# Side-chain swaps in an antibody Fv against an importin N-terminal domain

A glutamate projected from a helix of the target, an importin N-terminal domain-containing protein, into the meeting point of the starting antibody's VH loops.

Target sequence: MPAIMTMLADHAARQLLDFSQKLDINLLDNVVNCLYHGEGAQQRMAQEVLTHLKEHPDAWTRVDTILEFSQNMNTKYYGLQILENVIKTRWKILPRNQCEVVKHRKQSM

Starting Fv: VH: EVQLVQSGAEVKKPGDSLKISCKGSGYTFTDYRIGWVRQKPGKGLEWMGIISTILSLPRYSPSSLGQVSISVDKSISTAYLQWSSLKASDTAMYYCARAGELLGGSIYAQPLAYWGQGTLVTVSS VL: QSVLTQPPSVSAAPGQKVTISCSGSNSNIGDNEVSWYQQLPETAPKLLIYEDNKRPSGIPDRFSGSKSGTSATLGITGLQTGDEADYYCGTADDSLRAGVFGTGTKVTVL

The predicted pose of the binder on its target:
């Protein structure tokens, strides 16, 4: 049991944080499920993977895929958290009119 | 009692390698992140990076990226800061610090609640 | 060069109040929580304030924090000689994707 969970987390970190590869939606759903239904080290590890992904500079490139293809509502919620984080980080460097456009797109979701 | 105990002072020459350590005790090591902060002589605090101890996964400031390596050995509850080739400008006090909150908050926005005593690194020809 | 600017020094007599400003931008203080650190001479820094205005256990209530816009302020009332130290604000910077510290303020008790 612990060895299997360690291998899954290492695989998840390697795959989900590699933005040169396509997003594995099933793997992401599994990690999100570990956050919501796991315990102890499993849950903490899932939480940390998802935090690293959310705060990755290229995380915004994953949002459309998550929202369109995940069948897991918790994963879609996580996708919205990425979008919120993109707005937070990019709004500070965008022209004011572009900030208004991004804000309206978030609200329409 | 939460404690972070760092390795002793170092006197090195430019080009030398170095690995300094920070051992945590009094808490579950993999439940918290460890950050590294530099203070050059007579200067202020500089955030260098932070490591997710449970994933062994560091995040660096732009000035530290590619200049140092942050790592952990979970089996002995120890974090490391490592240079492959020291420069005179690396002369500084180096602190490790534990984040004040459990995992799950922003990686780089963590308040640093518990601090080691510091490791003075002197690099001179 | 620092993204968070503090006055180099402030001073007051024992018992008085001092305030220390920390000026930043929208990419740091504007959208992120501020911490304050005290560094007594020859010692490691110590967390005084987190989440803009909260005190860790053991920090007396004469230390207070506040934030408005892109600026943060540390207040110290009832100034004591033991408060002579350097004080640093700290927060995240979203553009750097890193933590940042202010330039530091030396408090002198007259």
């Amino acid at each position: 049991m612990p060895a299997i969970m360690t291998m899954l987390a290492d695989h998840a970190a390697r795959q989900l944080l590699d933005f040169s590869q396509k997003l594995d939606i099933n793997l992401l759903d599994n990690v999100v499920n570990c956050l919501y239904h796991g315990e102890g080290a499993q849950q903490r590890m899932a939480q940390e993977v998802l935090t690293h992904l959310k705060e990755h500079p290229d995380a915004w490139t994953r949002v459309d895929t998550i929202l369109e293809f995940s069948q897991n509502m918790n994963t879609k919620y996580y996708g919205l958290q990425i979008l919120e984080n993109v707005i937070k980080t990019r709004w500070k460097i965008l022209p004011r009119n572009q900030c208004e456009v991004v804000k309206h797109r978030k609200q329409s979701m | 009692e939460v404690q972070l105990v760092q390795s002793g002072a170092e006197v090195k020459k430019p080009g030398d390698s170095l690995k300094i350590s920070c051992k945590g005790s009094g808490y579950t090591f993999t439940d918290y992140r460890i950050g590294w902060v530099r203070q050059k002589p007579g200067k202020g605090l500089e955030w260098m990076g932070i490591i997710s101890t449970i994933l062994s996964l560091p995040r660096y400031s732009p000035s530290s990226l590619g200049q140092v390596s942050i790592s952990v050995d979970k089996s002995i509850s120890t974090a490391y800061l490592q240079w492959s080739s020291l420069k005179a400008s690396d002369t500084a006090m180096y602190y490790c610090a534990r984040a004040g909150e459990l995992l799950g908050g922003s990686i780089y926005a963590q308040p640093l609640a518990y601090w080691g005593q510091g490791t003075l690194v002197t690099v001179s020809s | 060069q620092s993204v968070l600017t503090q006055p180099p020094s402030v001073s007051a007599a024992p018992g008085q109040k001092v305030t220390i400003s920390c000026s930043g931008s929208n990419s740091n203080i504007g959208d992120n929580e501020v911490s304050w650190y005290q560094q007594l001479p020859e010692t490691a820094p110590k967390l005084l304030i987190y989440e803009d205005n909260k005190r860790p256990s053991g920090i007396p209530d004469r230390f207070s924090g506040s934030k408005s816009g892109t600026s943060a302020t540390l207040g110290i009332t009832g100034l004591q000689t033991g408060d002579e130290a350097d004080y640093y604000c700290g927060t995240a910077d979203d553009s750097l994707r890193a933590g940042v510290f202010g330039t530091g303020t030396k408090v002198t008790v007259l």

All structures and effects described here were computed by structure prediction, and none was confirmed by experiment. Numbering is sequential along each chain. Binder residues are marked VH or VL, and unmarked residues, such as that glutamate, E48, belong to the target. Each candidate was made from, and compared with, the best design so far, called the baseline.

## VH S52→P, L55→M, L103→F and G104→F

VH S52 hydrogen-bonded to E48, VH L55 and VH L103 lay against the same glutamate, and VH G104 grazed Q47. Swapping all four was predicted to diminish binding sharply. No reliable complex emerged. Proline lacks serine's hydroxyl and the phenylalanines may have crowded the helix, but no single swap could be blamed.

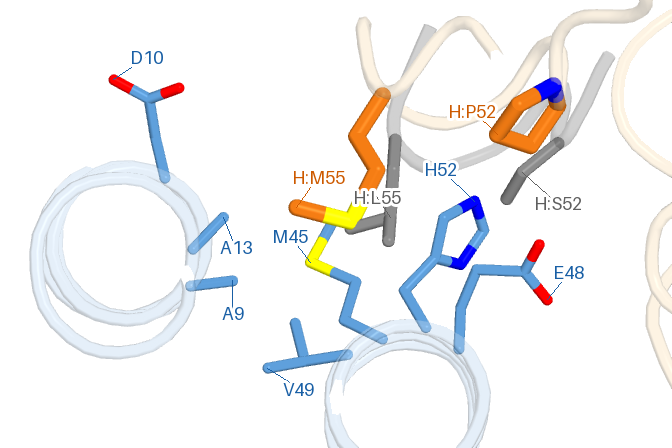
VH L55→M and VH S52→P near E48, V49 and H52, with old side chains gray, new ones orange and target residues blue. In every panel, a dashed line is a polar contact in that particular model; the text goes by what most predictions agree on, which may be fewer bonds.

## VL D94→N

VL D94, in CDR-L3, rested against K88 and T89. Its neutral counterpart, asparagine, left predicted binding essentially unchanged and was not kept. The amide found no stable partner, suggesting that these contacts contributed little.

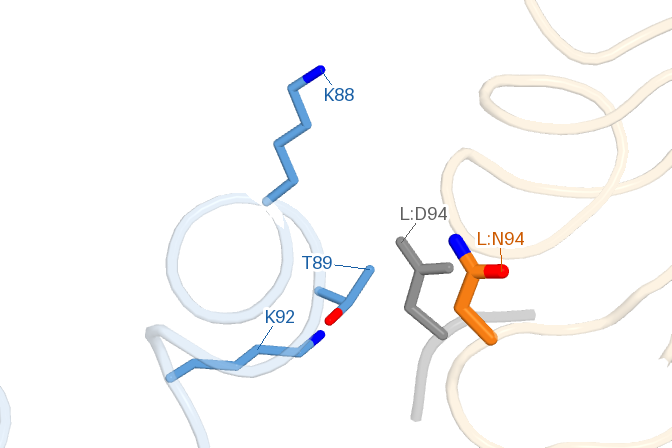
VL D94→N beside K88, T89 and K92.

## VH I54→L

In CDR-H2, VH I54 touched R44, M45 and E48. The swap to leucine was predicted to boost binding, and this candidate became the baseline. Leucine kept M45 and E48 while exchanging R44 for M1 and A9. Elsewhere, VH L55 reached H52, and the VH G104 backbone gained hydrogen bonds to Q47 and T51. Moving the side-chain branch one carbon outward probably let the loops settle more closely against the target.

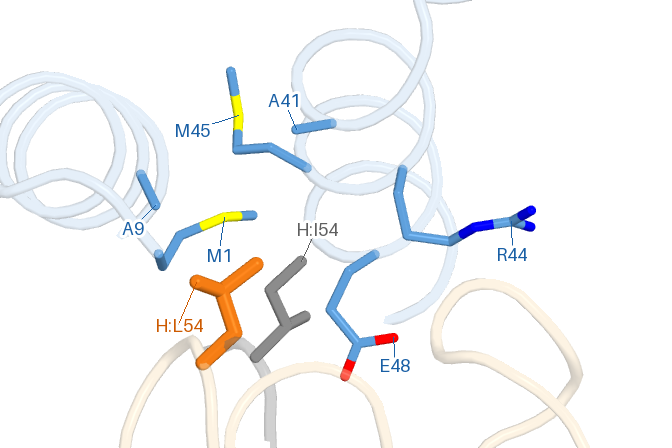
VH I54→L among M1, A9, R44, M45 and E48.

## VH Y108→P

VH Y108, in CDR-H3, only brushed E55 and T89. Proline here was predicted to diminish binding. Although VH R59 gained a salt bridge to E55, VH L103 left E48 and VH G104 lost its bonds to Q47 and T51. Proline's constrained backbone may have shifted the loop.

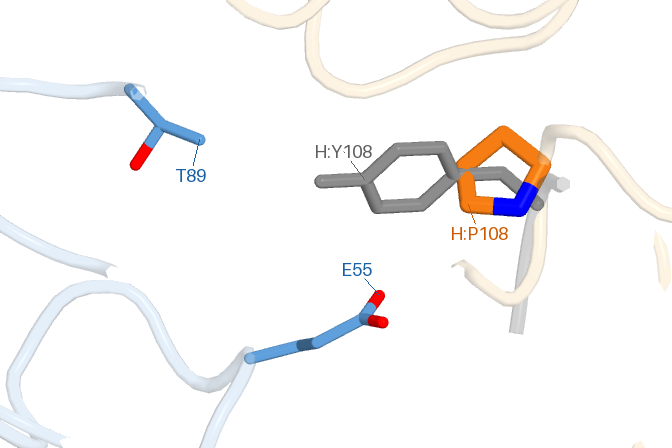
VH Y108→P with E55 and T89.

## VH L54→I, L102→I and Y108→W; VL N26→S

VH L54 contacted M1, A9, M45 and E48, whereas VH L102 had no stable partner and VH Y108 and VL N26 merely skimmed the target. Together, the swaps were predicted to diminish binding. VH I102 met E48 and VH W108 met E55, but VH I54 gave up M1 and A9, and the VH G104 bonds to Q47 and T51 disappeared. Undoing the earlier leucine swap was a plausible cause, though it was not isolated here.

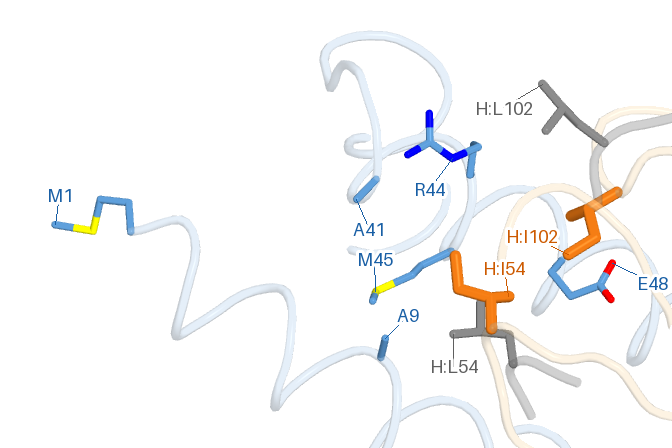
VH L54→I and VH L102→I near M1, A9, R44, M45 and E48.

## VL D94→N alongside VH L54

In the current baseline, VL D94 formed a salt bridge with K88. Asparagine again made no appreciable difference to predicted binding and was set aside. It only grazed T89, so the charge pair appeared dispensable, as solvent-exposed ones often are.

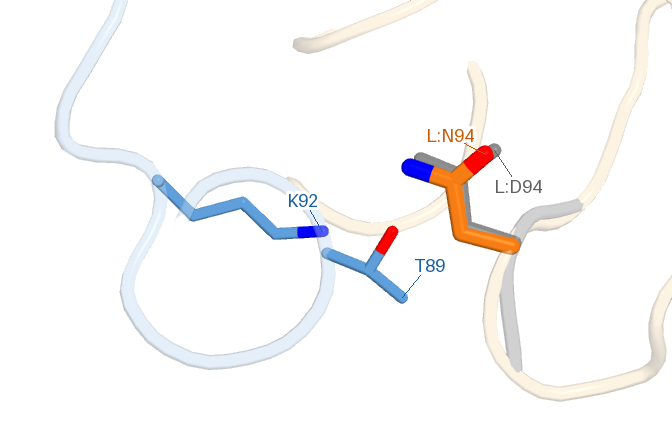
VL D94→N near T89 and K92, with the old binder superimposed on the new pose.

## VH L55→F and I107→Y; VL D94→S and R97→N

VH L55 nestled among A9, A13, E48, V49 and H52, and VH I107 lay against H52 and E55. VL D94 paired with K88, while VL R97 hydrogen-bonded to T89 and the E55 backbone. This combination was predicted to diminish binding greatly and gave no dependable pose. The aromatic rings may have been too large for spaces that suited aliphatic side chains.

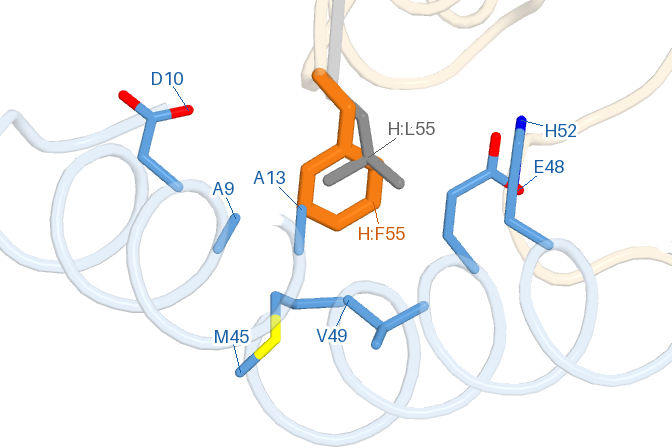
VH L55→F among A9, A13, V49 and H52, with the candidate superimposed on the earlier pose.

## VH T28→G, S52→K and S106→G; VL S27→T

VH S52 and VH S106 hydrogen-bonded to E48 and E55, respectively, while VH T28 brushed M1 and VL S27 touched K92. Replacing them was predicted to diminish binding severely. The Fv could not be placed with confidence. Loss of the glutamate-binding hydroxyls, or a lysine too long for the serine's place, could have been responsible.

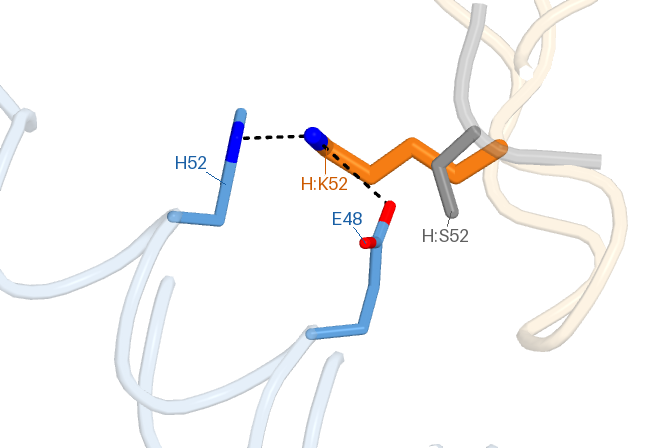
VH S52→K beside E48 and H52.

## VH L103→Y, G104→Y and G105→S; VL D94→S

VH L103 leaned on R44 and E48, and the VH G104 backbone bonded to Q47, E48 and T51. VH G105 skimmed T51, and VL D94 paired with K88. The four swaps were predicted to diminish binding. VH Y103 made a backbone hydrogen bond to Q47 and VL S94 touched T89, but VH Y104 and VH S105 made only glancing contact. Glycine had probably allowed a closer backbone approach than tyrosine could.

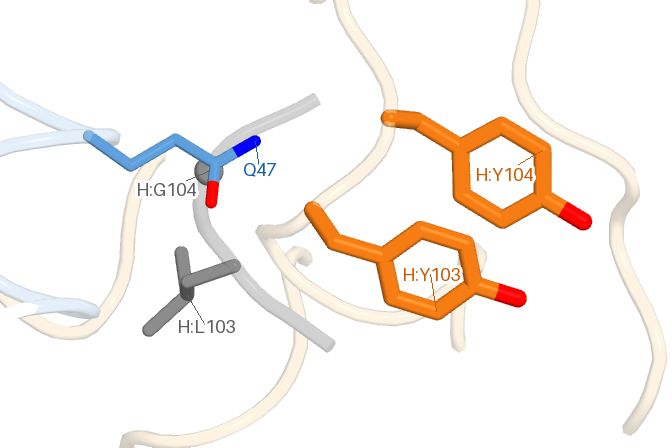
VH G104→Y and VH L103→Y near Q47, with the old binder superimposed on the new pose.

## VH L55→F

This candidate changed only VH L55, the leucine enclosed by A9, A13, E48, V49 and H52. Phenylalanine alone was predicted to diminish binding sharply, leaving no credible pose. Since both residues are hydrophobic, size or shape was the likely problem, and this swap could have sufficed to spoil the earlier combination containing it.

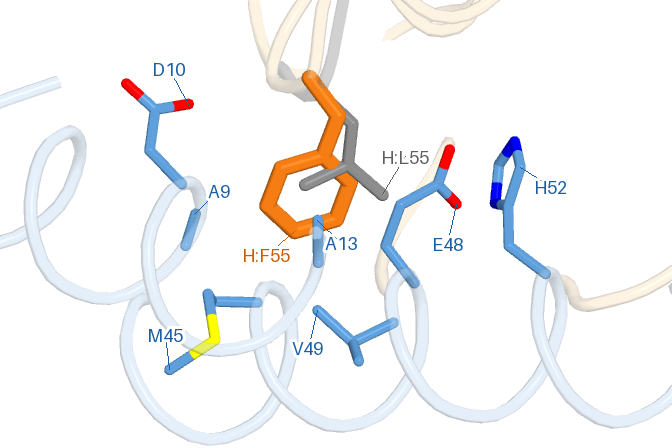
VH L55→F among A9, A13, E48, V49 and H52, with the candidate superimposed on the earlier pose.

## VH T28→I, S52→L and L54→W; VL N32→D

VH S52 bonded to E48, and VH L54 lay between M1, A9, M45 and E48. VH T28 and VL N32 lightly touched M1 and K88, respectively. These swaps were predicted to diminish binding greatly, and no trustworthy complex formed. Leucine could not replace the serine's hydrogen bond, and tryptophan may have overfilled its site.

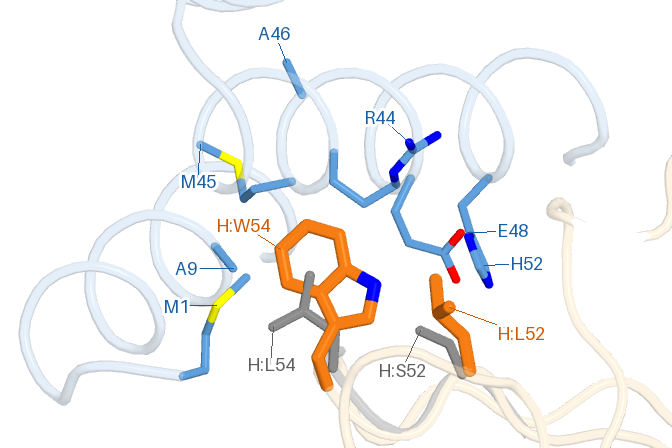
VH L54→W and VH S52→L near M1, M45, E48 and H52, with the candidate superimposed on the earlier pose.

## VL D31→T

VL D31, in CDR-L1, formed a salt bridge with K92. With threonine, predicted binding stayed about level, and the baseline stood. The new residue had no lasting contact, again suggesting that pairing with the target's lysines mattered little.

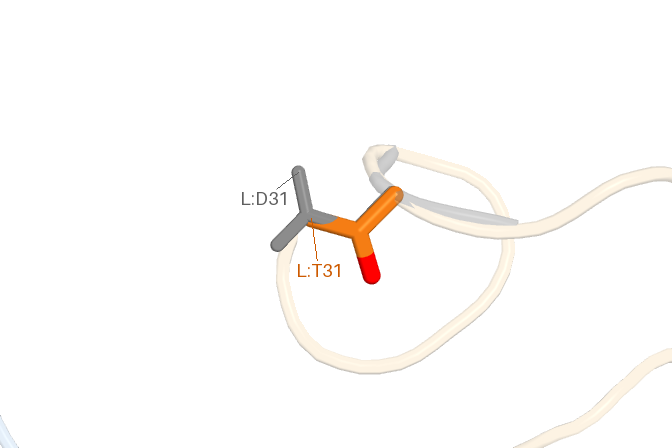
VL D31→T, with the old binder superimposed on the new pose and no target residue near enough to draw.

## VH L57→I, G100→L, L103→I and Y108→P

VH L57 rested on H52 and VH L103 on R44 and E48. VH Y108 grazed E55 and T89, while VH G100 had no stable target contact. The set was predicted to boost binding, and all four swaps entered the baseline.

Both isoleucines kept their predecessors' partners, VH P108 brushed E55, and VH L100 still made no lasting contact. VH R59 gained a salt bridge to E55 and VH I107 reached T51, although the VH G104 bond to Q47 and the VL D94 bridge to K88 were lost. Proline alone had brought the same VH R59 bridge yet fared worse, so the gain probably depended on the accompanying swaps.

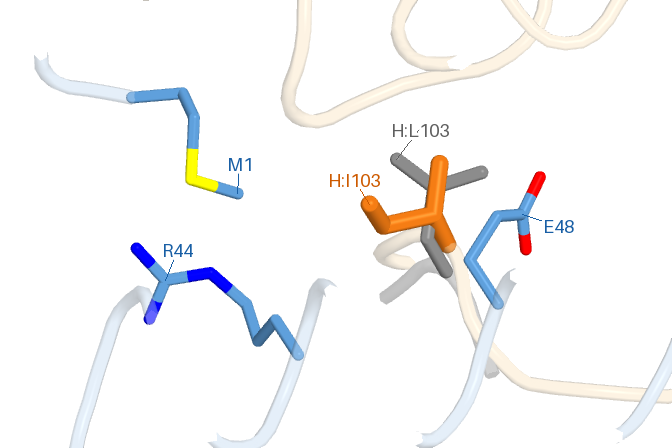
VH L103→I with M1, R44 and E48.

## VH R33→L

From CDR-H1, VH R33 formed a salt bridge with E48. Leucine in its place was predicted to diminish binding severely. No reliable pose remained, probably because a carboxylate so enclosed by the binder needed a compensating positive charge.

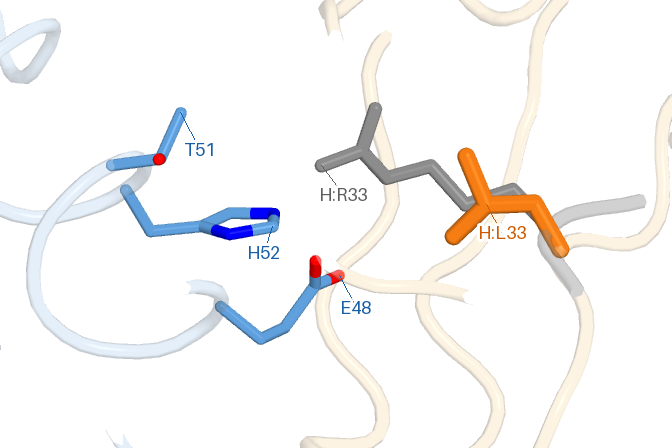
VH R33→L near E48, T51 and H52.

## VH S52→D

The hydroxyl of VH S52 also bonded to E48. Swapping this residue alone for aspartate was predicted to diminish binding sharply, with no convincing complex. A hydrogen-bond donor had become a negative charge, which likely repelled the glutamate.

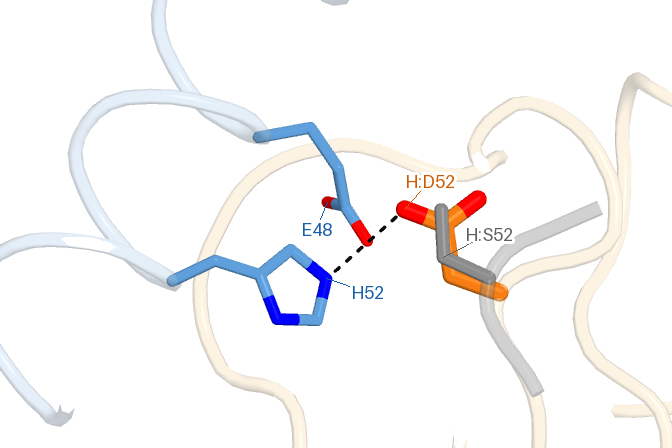
VH S52→D beside E48 and H52.

## VH S52→K, I103→E, G104→L and P108→K

VH S52, VH I103 and the VH G104 backbone all engaged E48, while VH P108 skimmed E55. Changing them together was predicted to diminish binding greatly. No dependable pose was available to separate the causes, but an added acid and bulkier side chains plausibly disrupted the surroundings of E48.

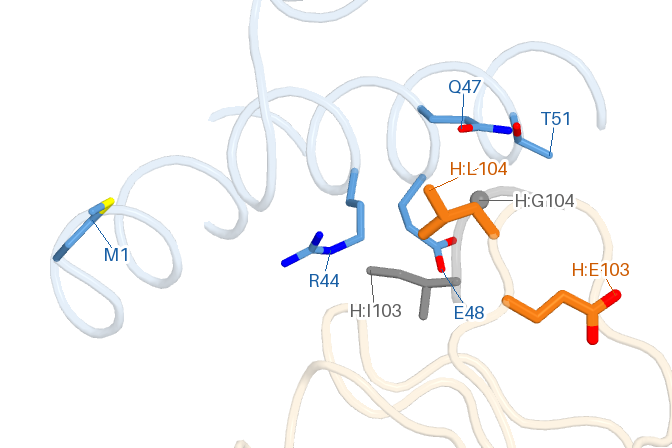
VH G104→L and VH I103→E near R44, Q47, E48 and T51.

## VH L100→G

VH L100 had no persistent contact with the target. Returning it to glycine was predicted to diminish binding by a large margin. Glycine likewise made no stable contact, but VH L102 and VH I103 lost R44, and VH L54 lost M1. The leucine therefore mattered in this baseline, perhaps by bracing CDR-H3 from within.

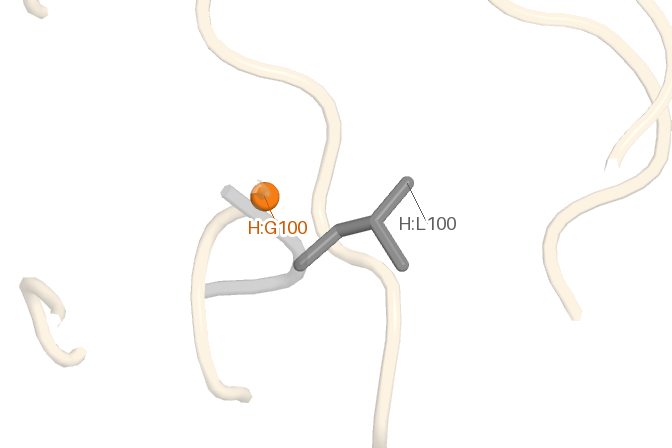
VH L100→G, with no target residue near enough to draw.

## The design with VH I54→L, L57→I, G100→L, L103→I and Y108→P

The best design overall carried these five swaps, which together were predicted to boost binding greatly over the start. Its interface was modelled with moderate confidence.

Final Fv: VH: EVQLVQSGAEVKKPGDSLKISCKGSGYTFTDYRIGWVRQKPGKGLEWMGIISTLLSIPRYSPSSLGQVSISVDKSISTAYLQWSSLKASDTAMYYCARALELIGGSIPAQPLAYWGQGTLVTVSS VL: QSVLTQPPSVSAAPGQKVTISCSGSNSNIGDNEVSWYQQLPETAPKLLIYEDNKRPSGIPDRFSGSKSGTSATLGITGLQTGDEADYYCGTADDSLRAGVFGTGTKVTVL

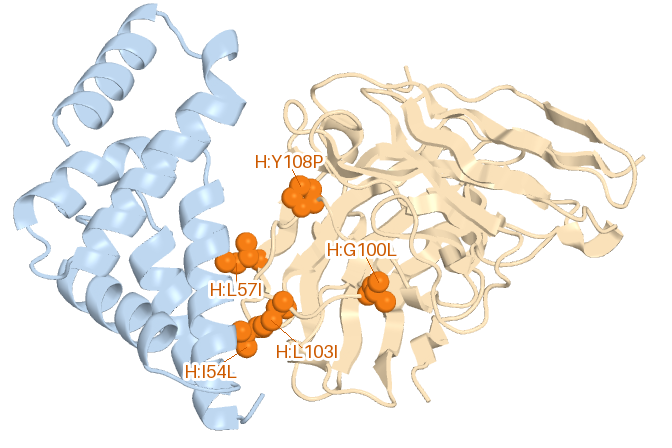
The final complex, with the target pale blue, the binder pale orange and side chains that differ from the start as orange spheres.

The predictions favored a binder that met E48 with a positive charge at VH R33 and a small hydrogen-bond donor at VH S52, with VH G104 bringing its backbone close. Around this polar centre they favored aliphatic side chains: VH L54 against M1, A9 and M45, and VH L55 against A9, A13, V49 and H52. VH L100 appeared to supply indirect support. In the final model, VH I103 covered R44, VH I57 and VH I107 lay on H52, and VH R59, VH S106 and VL R97 held E55, although none of these was tested alone.

The VL salt bridges to K88 and K92 seemed individually expendable. The predictions argued against removing the charge at VH 33, or placing an acid at VH 52, an aromatic ring at VH 55 or glycine at VH 100. Bulky residues at VH 52, 54 and 104 were also disfavored, though only on the evidence of combined swaps.